# Substitutions in an antibody Fv directed at Brassica BSK

The target sequence comes from the Brassica serine/threonine-protein kinase BSK: MNLCRRKNKSTDSFEEWMEEVKDIQEVRKHGDQAFLEQDFETAIHCYSQFIDSRRTVYPSVYARRSLCYLFCNQPDRALYDGMIAQEVFPDWPTAFYLQSVALYIQIKYDHLILLIL

The starting binder is an antibody Fv: VH: DVQLQESGPSLVKPSQTLSLTCSVTGDSITRRTWSWIRKFPGNRLEYMGYVTILGYSGYNPSLKSRISITRDTSKNQYYLDLNSVTTEDTATYYCANLFASYWGQGTLVTVSA VL: DIVLTQSPATLSVTPGNSVSLSCRASQSVGRWLHWYQQKSHESPRLLIKYASERVSGIPSRFRGRGRGTRFRLSINSVETEDFGMYFCQQPYEPLNTFGGGTKLEIK

Here is the predicted structure of the unmutated complex.
């Protein structure tokens, strides 16, 4: 498998690329493990690192981070991740559901804030 | 296949409300997030805000309480209302989808006395 | 807010030569950077999405690269139809922002 080559230092380019792929995959795995352990703040951090490092947009990672944001009471961020997931994969009911939950929470918070003020 | 067309007045007096309509064809407005973007005379682009597939709107904080973006799903249209305009709001206004891969043709709105 | 700084503000080039346009973000946006072209009297046209993915129908002379805070748009062998404004945009955060633009003009 010959996926990538550098002009000036080609002898190590494939091995370097493979190690980068492994590192990124390990970040995803750590995020997934944190998610399963309900450590949603750590999961958000890991998923954000994965998102920032990838060339390809993975709607499943945005959906997981959206759900993590919901559990961490950040519905505005959850909404945007749901919107991103839907734009990339528009026939995906999960993205619609995540946006719906995020909006419901935002509306309830807005009403609560108005009552306190 | 998706087409966006802006409509509304080309001249608005200061302190009035600028109101624009975007007519969408080729897709239902409930299936995407739709946005308004404007371009000032100096070629600066500003993302104004959006309306989601559920009708919730998000806004650029710089426009704060004077902007409203709404929709009418029965007409397949969404709207921009910008209150208390000044000459600094003179710009070409575009409707677009969330990531702006589709753009309307744009409508120039001049704010002057 | 994420500020996008484009440089140079104006770039003069003779057709047939190659150019490179810069966009720098005030904080990392990963690969979440789009490039637009706007010719006189036209709406903006999306050229490159996600830093490097050329939109269907865009000529291969347009190439995007970068990640994090530094991005470049290259145009190999500029053609007369390429002159106009070029903008970068970040859709990374809900408040999407645009760069100030680079005007590509004939030398």
């Amino acid at each position: 498998m010959n996926l990538c080559r550098r002009k000036n230092k080609s002898t190590d380019s494939f091995e370097e690329w493979m190690e980068e792929v492994k590192d990124i995959q390990e970040v995803r795995k750590h995020g997934d493990q944190a998610f399963l352990e309900q450590d949603f703040e750590t999961a958000i951090h890991c998923y954000s690192q994965f998102i920032d490092s990838r060339r390809t947009v993975y709607p499943s990672v945005y959906a997981r981070r959206s759900l993590c944001y919901l559990f961490c009471n950040q519905p505005d961020r959850a909404l945007y991740d749901g919107m991103i997931a839907q734009e990339v994969f528009p026939d995906w009911p999960t993205a619609f559901y995540l946006q719906s939950v995020a909006l419901y929470i935002q509306i309830k918070y807005d009403h609560l804030i108005l009552l306190i003020l | 296949d998706v087409q966006l067309q802006e409509s509304g007045p080309s001249l608005v007096k200061p302190s009035q409300t600028l109101s624009l309509t975007c007519s969408v064809t080729g897709d239902s407005i409930t299936r995407r997030t739709w946005s308004w973007i404007r371009k000032f005379p100096g070629n600066r682009l500003e993302y104004m805000g959006y309306v989601t597939i559920l009708g919730y709107s998000g806004y650029n904080p710089s426009l704060k309480s004077r902007i409203s973006i709404t929709r009418d799903t029965s007409k397949n249209q969404y709207y921009l209302d910008l209150n208390s305009v000044t000459t600094e709001d003179t710009a070409t206004y575009y409707c677009a989808n969330l990531f702006a891969s589709y753009w309307g043709q744009g409508t120039l709105v001049t704010v002057s006395a | 807010d994420i500020v996008l700084t484009q440089s140079p503000a104006t770039l003069s080039v003779t057709p047939g030569n190659s150019v490179s346009l810069s966009c720098r973000a005030s904080q990392s946006v990963g690969r979440w950077l789009h490039w637009y072209q706007q010719k006189s009297h036209e709406s903006p046209r999306l050229l490159i999405k996600y830093a490097s993915e050329r939109v269907s129908g865009i000529p291969s002379r347009f190439r995007g690269r970068g990640r994090g805070t530094r991005f470049r748009l290259s145009i190999n062998s500029v053609e007369t139809e390429d002159f106009g404004m070029y903008f970068c945009q970040q859709p990374y955060e809900p408040l999407n922002t645009f760069g100030g633009g680079t005007k590509l003009e004939i030398k």

Numbering is sequential along each chain. Binder residues carry H: (heavy) or L: (light), and target residues have no prefix. All structures and binding effects described here, however plausible, are computed rather than measured.

The site is largely helical. The heavy chain covers a nonpolar surface that includes Met83, Ile84, Phe96 and Leu103, while H:Arg31 forms a salt bridge with Asp91. The light chain meets Tyr80, Tyr62, Asp52 and a loop bearing Arg54, Arg55 and Val57. Each mutant is built on, and compared with, the best design so far, called the reference.

## H:Y50R and L:P91A

In the starting design, H:Tyr50 rests against Met83, and the backbone of L:Pro91 hydrogen-bonds to Tyr80. Together, the substitutions seem inconsequential for predicted binding, and neither is kept.

H:Arg50 reaches both Met83 and Tyr80, its long side chain perhaps standing in for the ring. L:Ala91 preserves the backbone bond. H:Thr52 gains Leu103 while L:Tyr92 loses Asp52, so gains and losses may cancel.

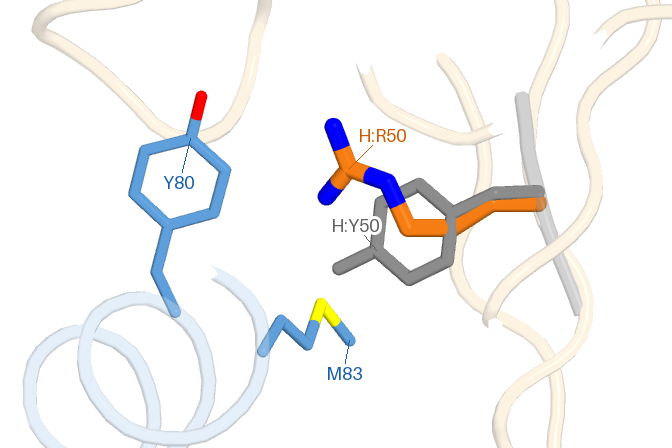
H:Y50R is shown with the old side chain in gray, the new one in orange, and target residues Tyr80 and Met83 in blue. Each close-up shows one of several predicted models, with close polar atoms joined by dashes; only those that persist from model to model count as bonds in the text.

## H:Y50D and L:Y92L

This mutant replaces H:Tyr50, on Met83, and L:Tyr92, which touches and hydrogen-bonds to Asp52. The binder is predicted to hold the target far more loosely than the reference does, and the pair is discarded.

No reliable bound structure emerges, so contacts cannot explain the result. Burying a short, charged aspartate against methionine could be costly, but neither substitution is tested alone.

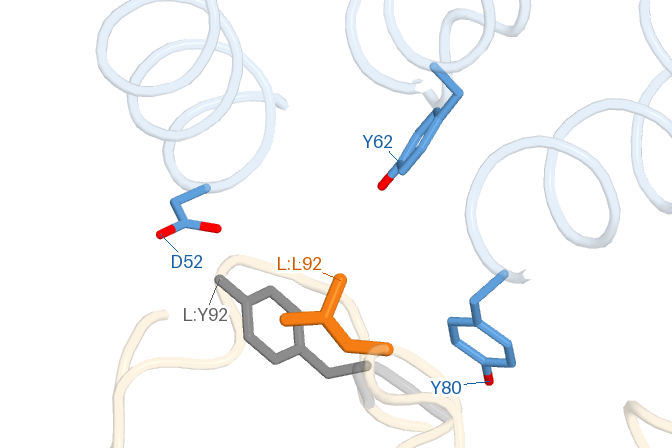
L:Y92L is shown near Asp52, Tyr62 and Tyr80, with the mutant superimposed on the reference pose.

## H:T33I and H:T52I

H:Thr33 and H:Thr52 both lie against Met83. With two isoleucines, predicted affinity rises, and this mutant becomes the reference.

Both still touch Met83, while H:Ile33 adds Gln86 and H:Ile52 adds Leu79 and Leu103. Nearby, H:Ile53 trades Gln86 for Ser100 and Leu103, H:Leu54 loses packing on Phe96 and Ser100, and H:Arg31 gains Pro90. Isoleucine retains threonine's β-branching but is larger and nonpolar, so the pair probably covers this hydrophobic surface more fully.

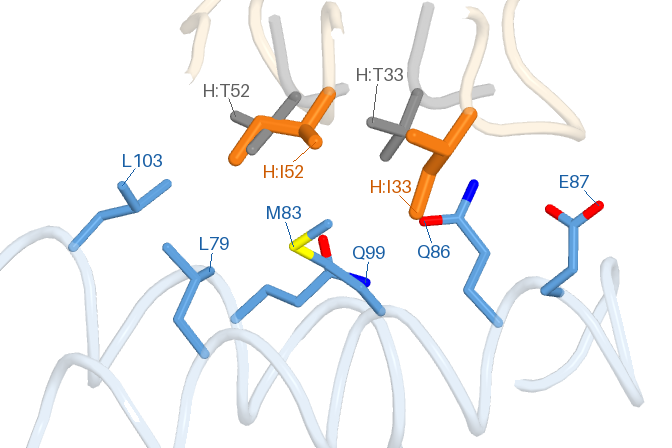
H:T33I and H:T52I are shown with Leu79, Met83, Gln86 and Leu103.

## H:I33T and H:I53L

H:Ile33 contacts Met83 and Gln86, and H:Ile53 spans Phe96, Gln99, Ser100 and Leu103. With both replaced, the modelled binder appears to bind less tightly, so the isoleucines stay.

H:Thr33 only grazes the target, and H:Leu53 retains just Phe96 and Gln99. Reduced size at one position and altered branching at the other may each impair the fit.

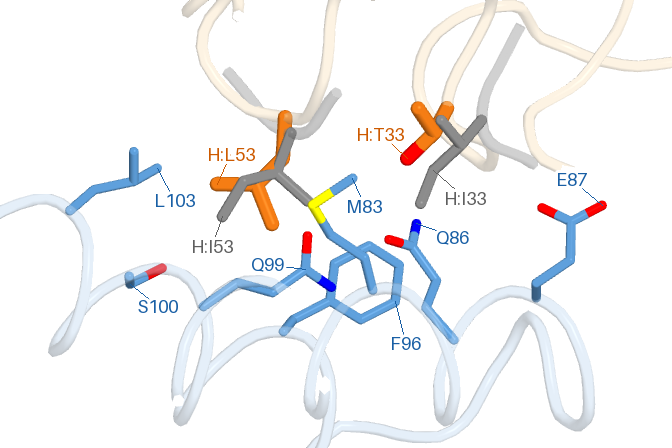
H:I33T and H:I53L are shown with Met83, Gln86, Phe96, Gln99, Ser100 and Leu103.

## L:N96I

L:Asn96 hydrogen-bonds to Tyr80. Isoleucine here strengthens predicted binding and enters the reference.

L:Ile96 hardly reaches Tyr80, so the contacts do not explain the gain. Possibly the original hydrogen bond fails to repay the cost of removing water from the amide.

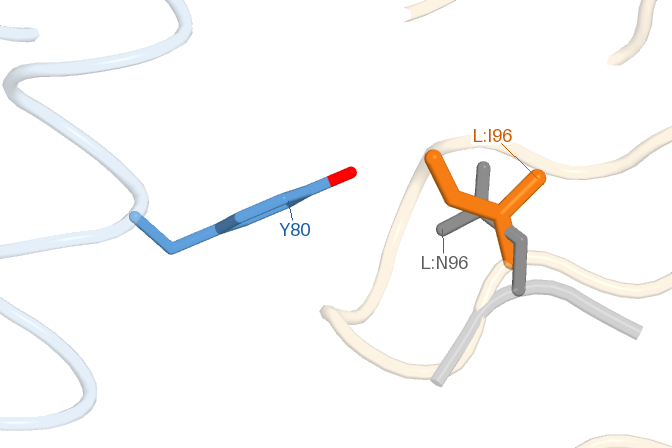
L:N96I is shown beside Tyr80.

## L:Y50K

L:Tyr50 lies against Arg55 and Val57. Lysine seems to make no difference to computed binding and is not adopted.

L:Lys50 keeps both contacts and hydrogen-bonds to the Arg55 backbone, while L:Trp32 loses a contact with Ile51. The new bond may be offset by placing positive charge beside an arginine.

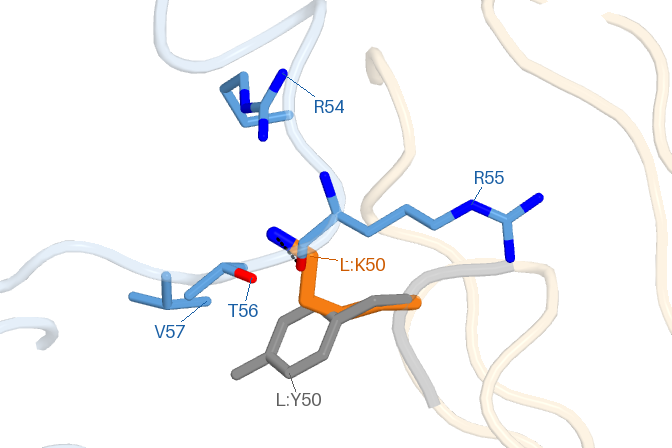
L:Y50K is shown with Arg54, Arg55, Thr56 and Val57.

## L:E53R and L:Y92S

In this reference, L:Glu53 only brushes Arg55, and L:Tyr92 only brushes Asp52 and Tyr80. After both substitutions, the binder is expected to hold on about as tightly, and the reference stands.

The new side chains also make marginal contact, which probably explains the tolerance. The dispensability of the L:Tyr92 ring here casts suspicion on H:Y50D in the earlier pair, though both the replacement and the background differ.

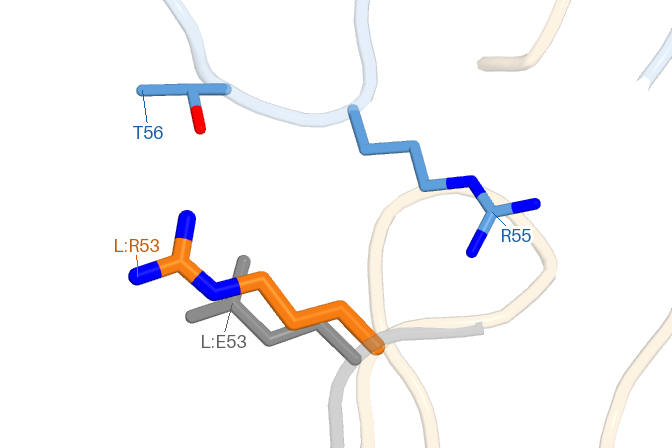
L:E53R is shown near Arg55 and Thr56.

## L:S52G

L:Ser52 makes glancing contact with Arg55. The glycine mutant's predicted affinity stays level, and serine is retained.

L:Gly52 has no persistent target contact, suggesting that the serine side chain contributes little.

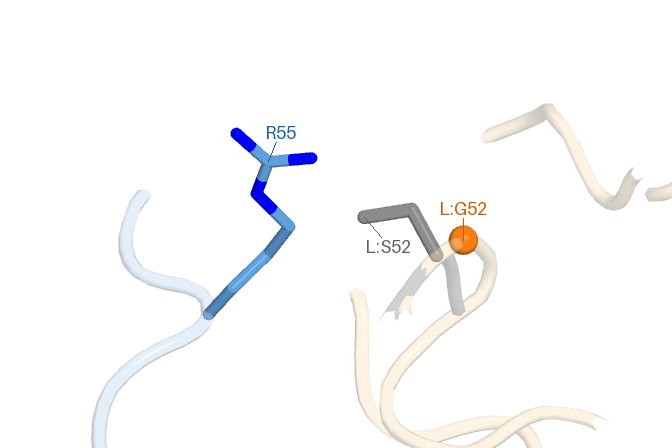
L:S52G is shown near Arg55.

## L:R31N and L:W32F

L:Arg31 touches Arg55 and hydrogen-bonds to the Ser53 backbone, while L:Trp32 covers Ile51, Val57 and Tyr62. With both replaced, the modelled binder appears to bind just as tightly, and neither substitution is kept.

L:Asn31 bonds to the Arg54 backbone instead, and L:Phe32 exchanges Val57 for Ile84. A polar group and an aromatic ring apparently suffice in either arrangement.

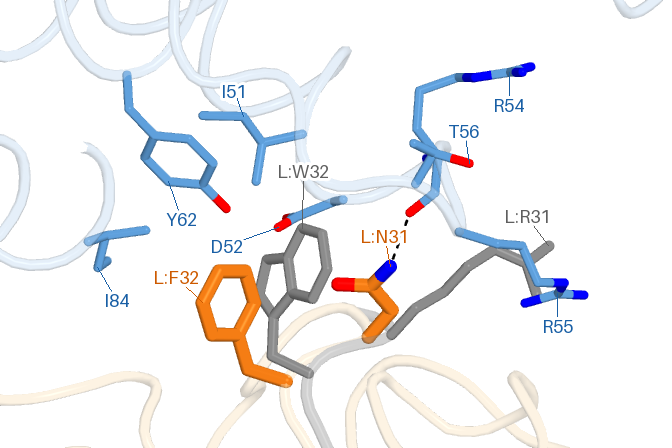
L:R31N and L:W32F are shown with Ile51, Arg54, Arg55, Tyr62 and Ile84.

## H:L54M

H:Leu54 now scarcely reaches Ser100. Methionine leaves predicted binding essentially unchanged and is not carried forward.

H:Met54 settles against Ser100, and L:Arg31 gains a backbone-to-backbone hydrogen bond with Asp52. Contact with a small polar residue probably offers little reward for ordering a flexible methionine.

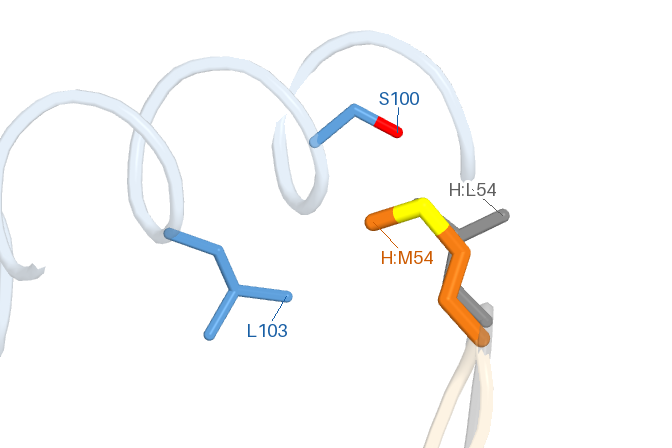
H:L54M is shown with Ser100 and Leu103.

## L:E53S and L:P91G

L:Glu53 skims Arg55, and L:Pro91 bonds through its backbone to Tyr80. The two substitutions seem favorable to predicted binding, and both join the reference.

L:Ser53 remains peripheral, and L:Gly91 keeps the bond. Tyr80 gains packing from H:Phe99 and a hydrogen bond from the L:Glu93 backbone, although L:Trp32 loses Ile51. Glycine's flexibility may let the loop settle around Tyr80, but its effect is not separated from that of serine.

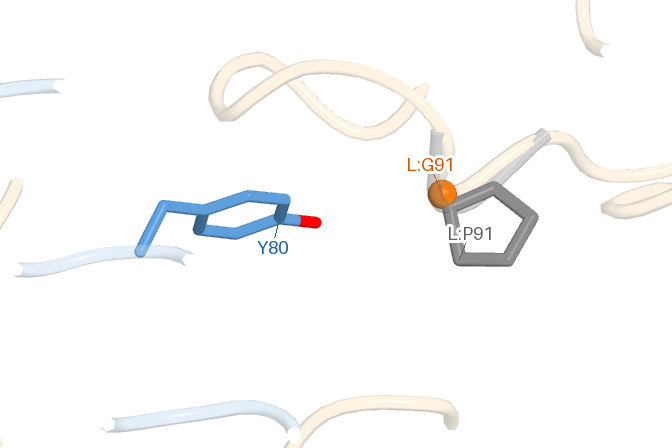
L:P91G is shown beside Tyr80.

## L:R31N

L:Arg31 lies against Arg54 and Arg55, close to the latter's like charge. With asparagine, the binder is predicted to hold on about as tightly, so arginine stays.

L:Asn31 preserves both contacts and bonds to the Arg54 backbone. Removing the charge brings no evident benefit, perhaps because water already screens the repulsion.

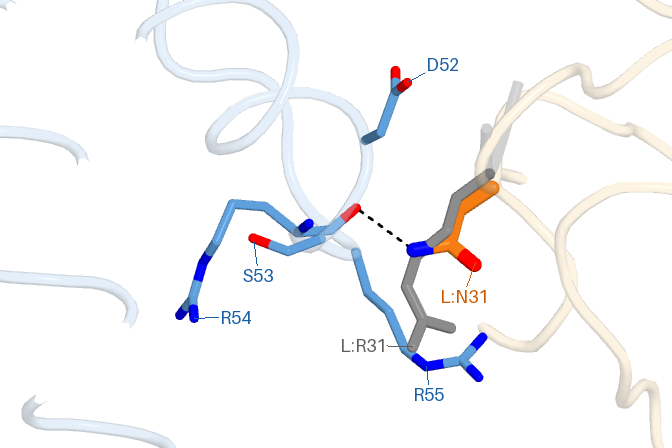
L:R31N is shown with Asp52, Ser53, Arg54 and Arg55.

## L:E93M

L:Glu93 hydrogen-bonds to Tyr80 through its backbone. The methionine mutant's computed affinity remains about level, and the reference is unchanged.

L:Met93 loses the bond and only grazes Tyr80, suggesting that this bond alone is not decisive.

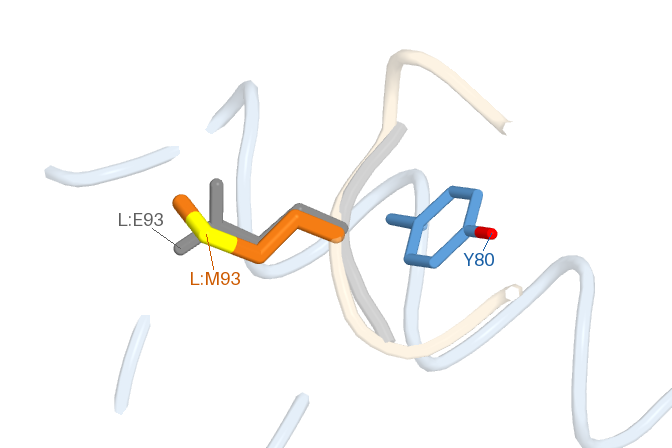
L:E93M is shown beside Tyr80.

## H:I33V and H:F99I

H:Ile33 contacts Met83 and Gln86, while H:Phe99 spans Tyr80, Ile84 and Glu87. With both substituted, the binder is predicted to bind less tightly, and the pair is dropped.

H:Val33 keeps only Met83, H:Ile99 keeps only Glu87, and L:Glu93 loses its bond to Tyr80. The smaller side chains probably leave the helix less well covered, though their separate effects are unknown.

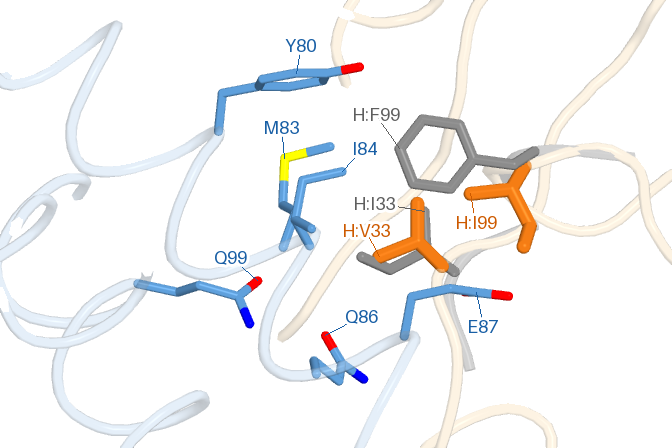
H:I33V and H:F99I are shown with Tyr80, Met83, Ile84, Gln86 and Glu87.

## H:I33T and L:I96N

These substitutions restore starting residues in place of H:Ile33, on Met83 and Gln86, and L:Ile96, at the edge of Tyr80. They weaken predicted binding and are not kept.

L:Asn96 regains its hydrogen bond, but H:Thr33 makes only faint contact. H:Ile52 loses Leu79, H:Ile53 trades Ser100 and Leu103 for Gln86, and H:Leu54 regains Phe96 and Gln99. The result is consistent with the earlier preference for L:Ile96, and looser packing around H:Thr33 may add to the loss.

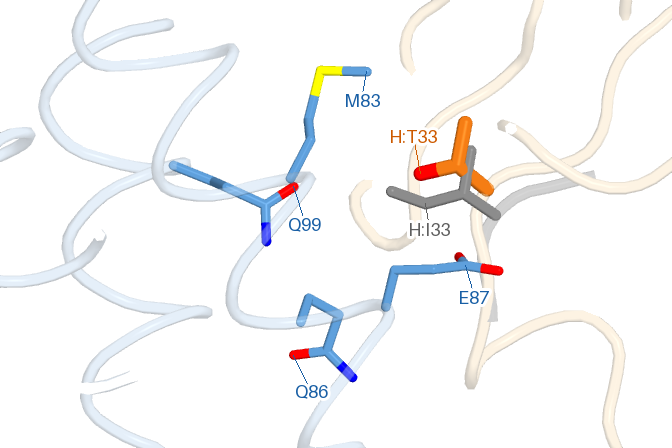
H:I33T is shown with Met83, Gln86, Glu87 and Gln99.

## The resulting design

The best design carries H:T33I, H:T52I, L:E53S, L:P91G and L:N96I. Its interface is confidently modelled, and it is predicted to bind far better than the starting Fv.

Its sequence is: VH: DVQLQESGPSLVKPSQTLSLTCSVTGDSITRRIWSWIRKFPGNRLEYMGYVIILGYSGYNPSLKSRISITRDTSKNQYYLDLNSVTTEDTATYYCANLFASYWGQGTLVTVSA VL: DIVLTQSPATLSVTPGNSVSLSCRASQSVGRWLHWYQQKSHESPRLLIKYASSRVSGIPSRFRGRGRGTRFRLSINSVETEDFGMYFCQQGYEPLITFGGGTKLEIK

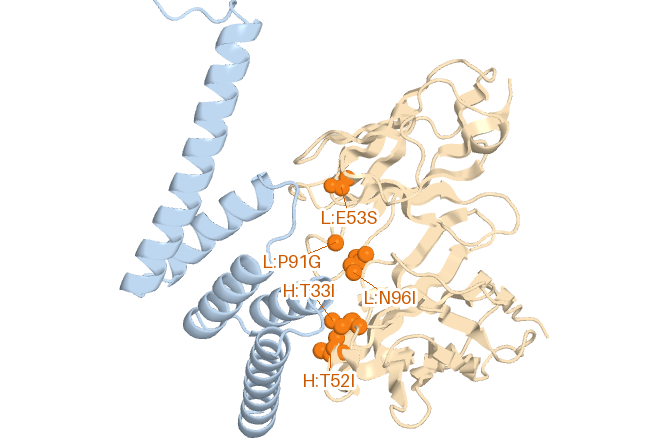
The whole complex is shown with the target in pale blue, the binder in pale orange, and side chains that differ from the start as orange spheres.

## What this target wants from a binder

The predictions favor ample nonpolar side chains over the target's helices. H:Ile33 and H:Ile52 join H:Tyr50 and H:Leu98 around Met83, H:Ile53 reaches Phe96 and Leu103, and the H:Phe99 ring spans Tyr80, Ile84 and Glu87. Near Tyr80, they favor nonpolar L:Ile96 over a hydrogen-bonding asparagine, and flexible L:Gly91, at least when accompanied by L:Ser53. The salt bridge from H:Arg31 to Asp91 persists, although its contribution is untested.

Light-chain positions facing the Arg54 to Val57 loop tolerate varied chemistry, and new hydrogen bonds there bring no clear predicted gain. The changes to avoid, all inferred from paired substitutions, are shrinking H:Ile33, altering the branching of H:Ile53, removing the H:Phe99 ring, and replacing H:Tyr50 with aspartate beside Met83.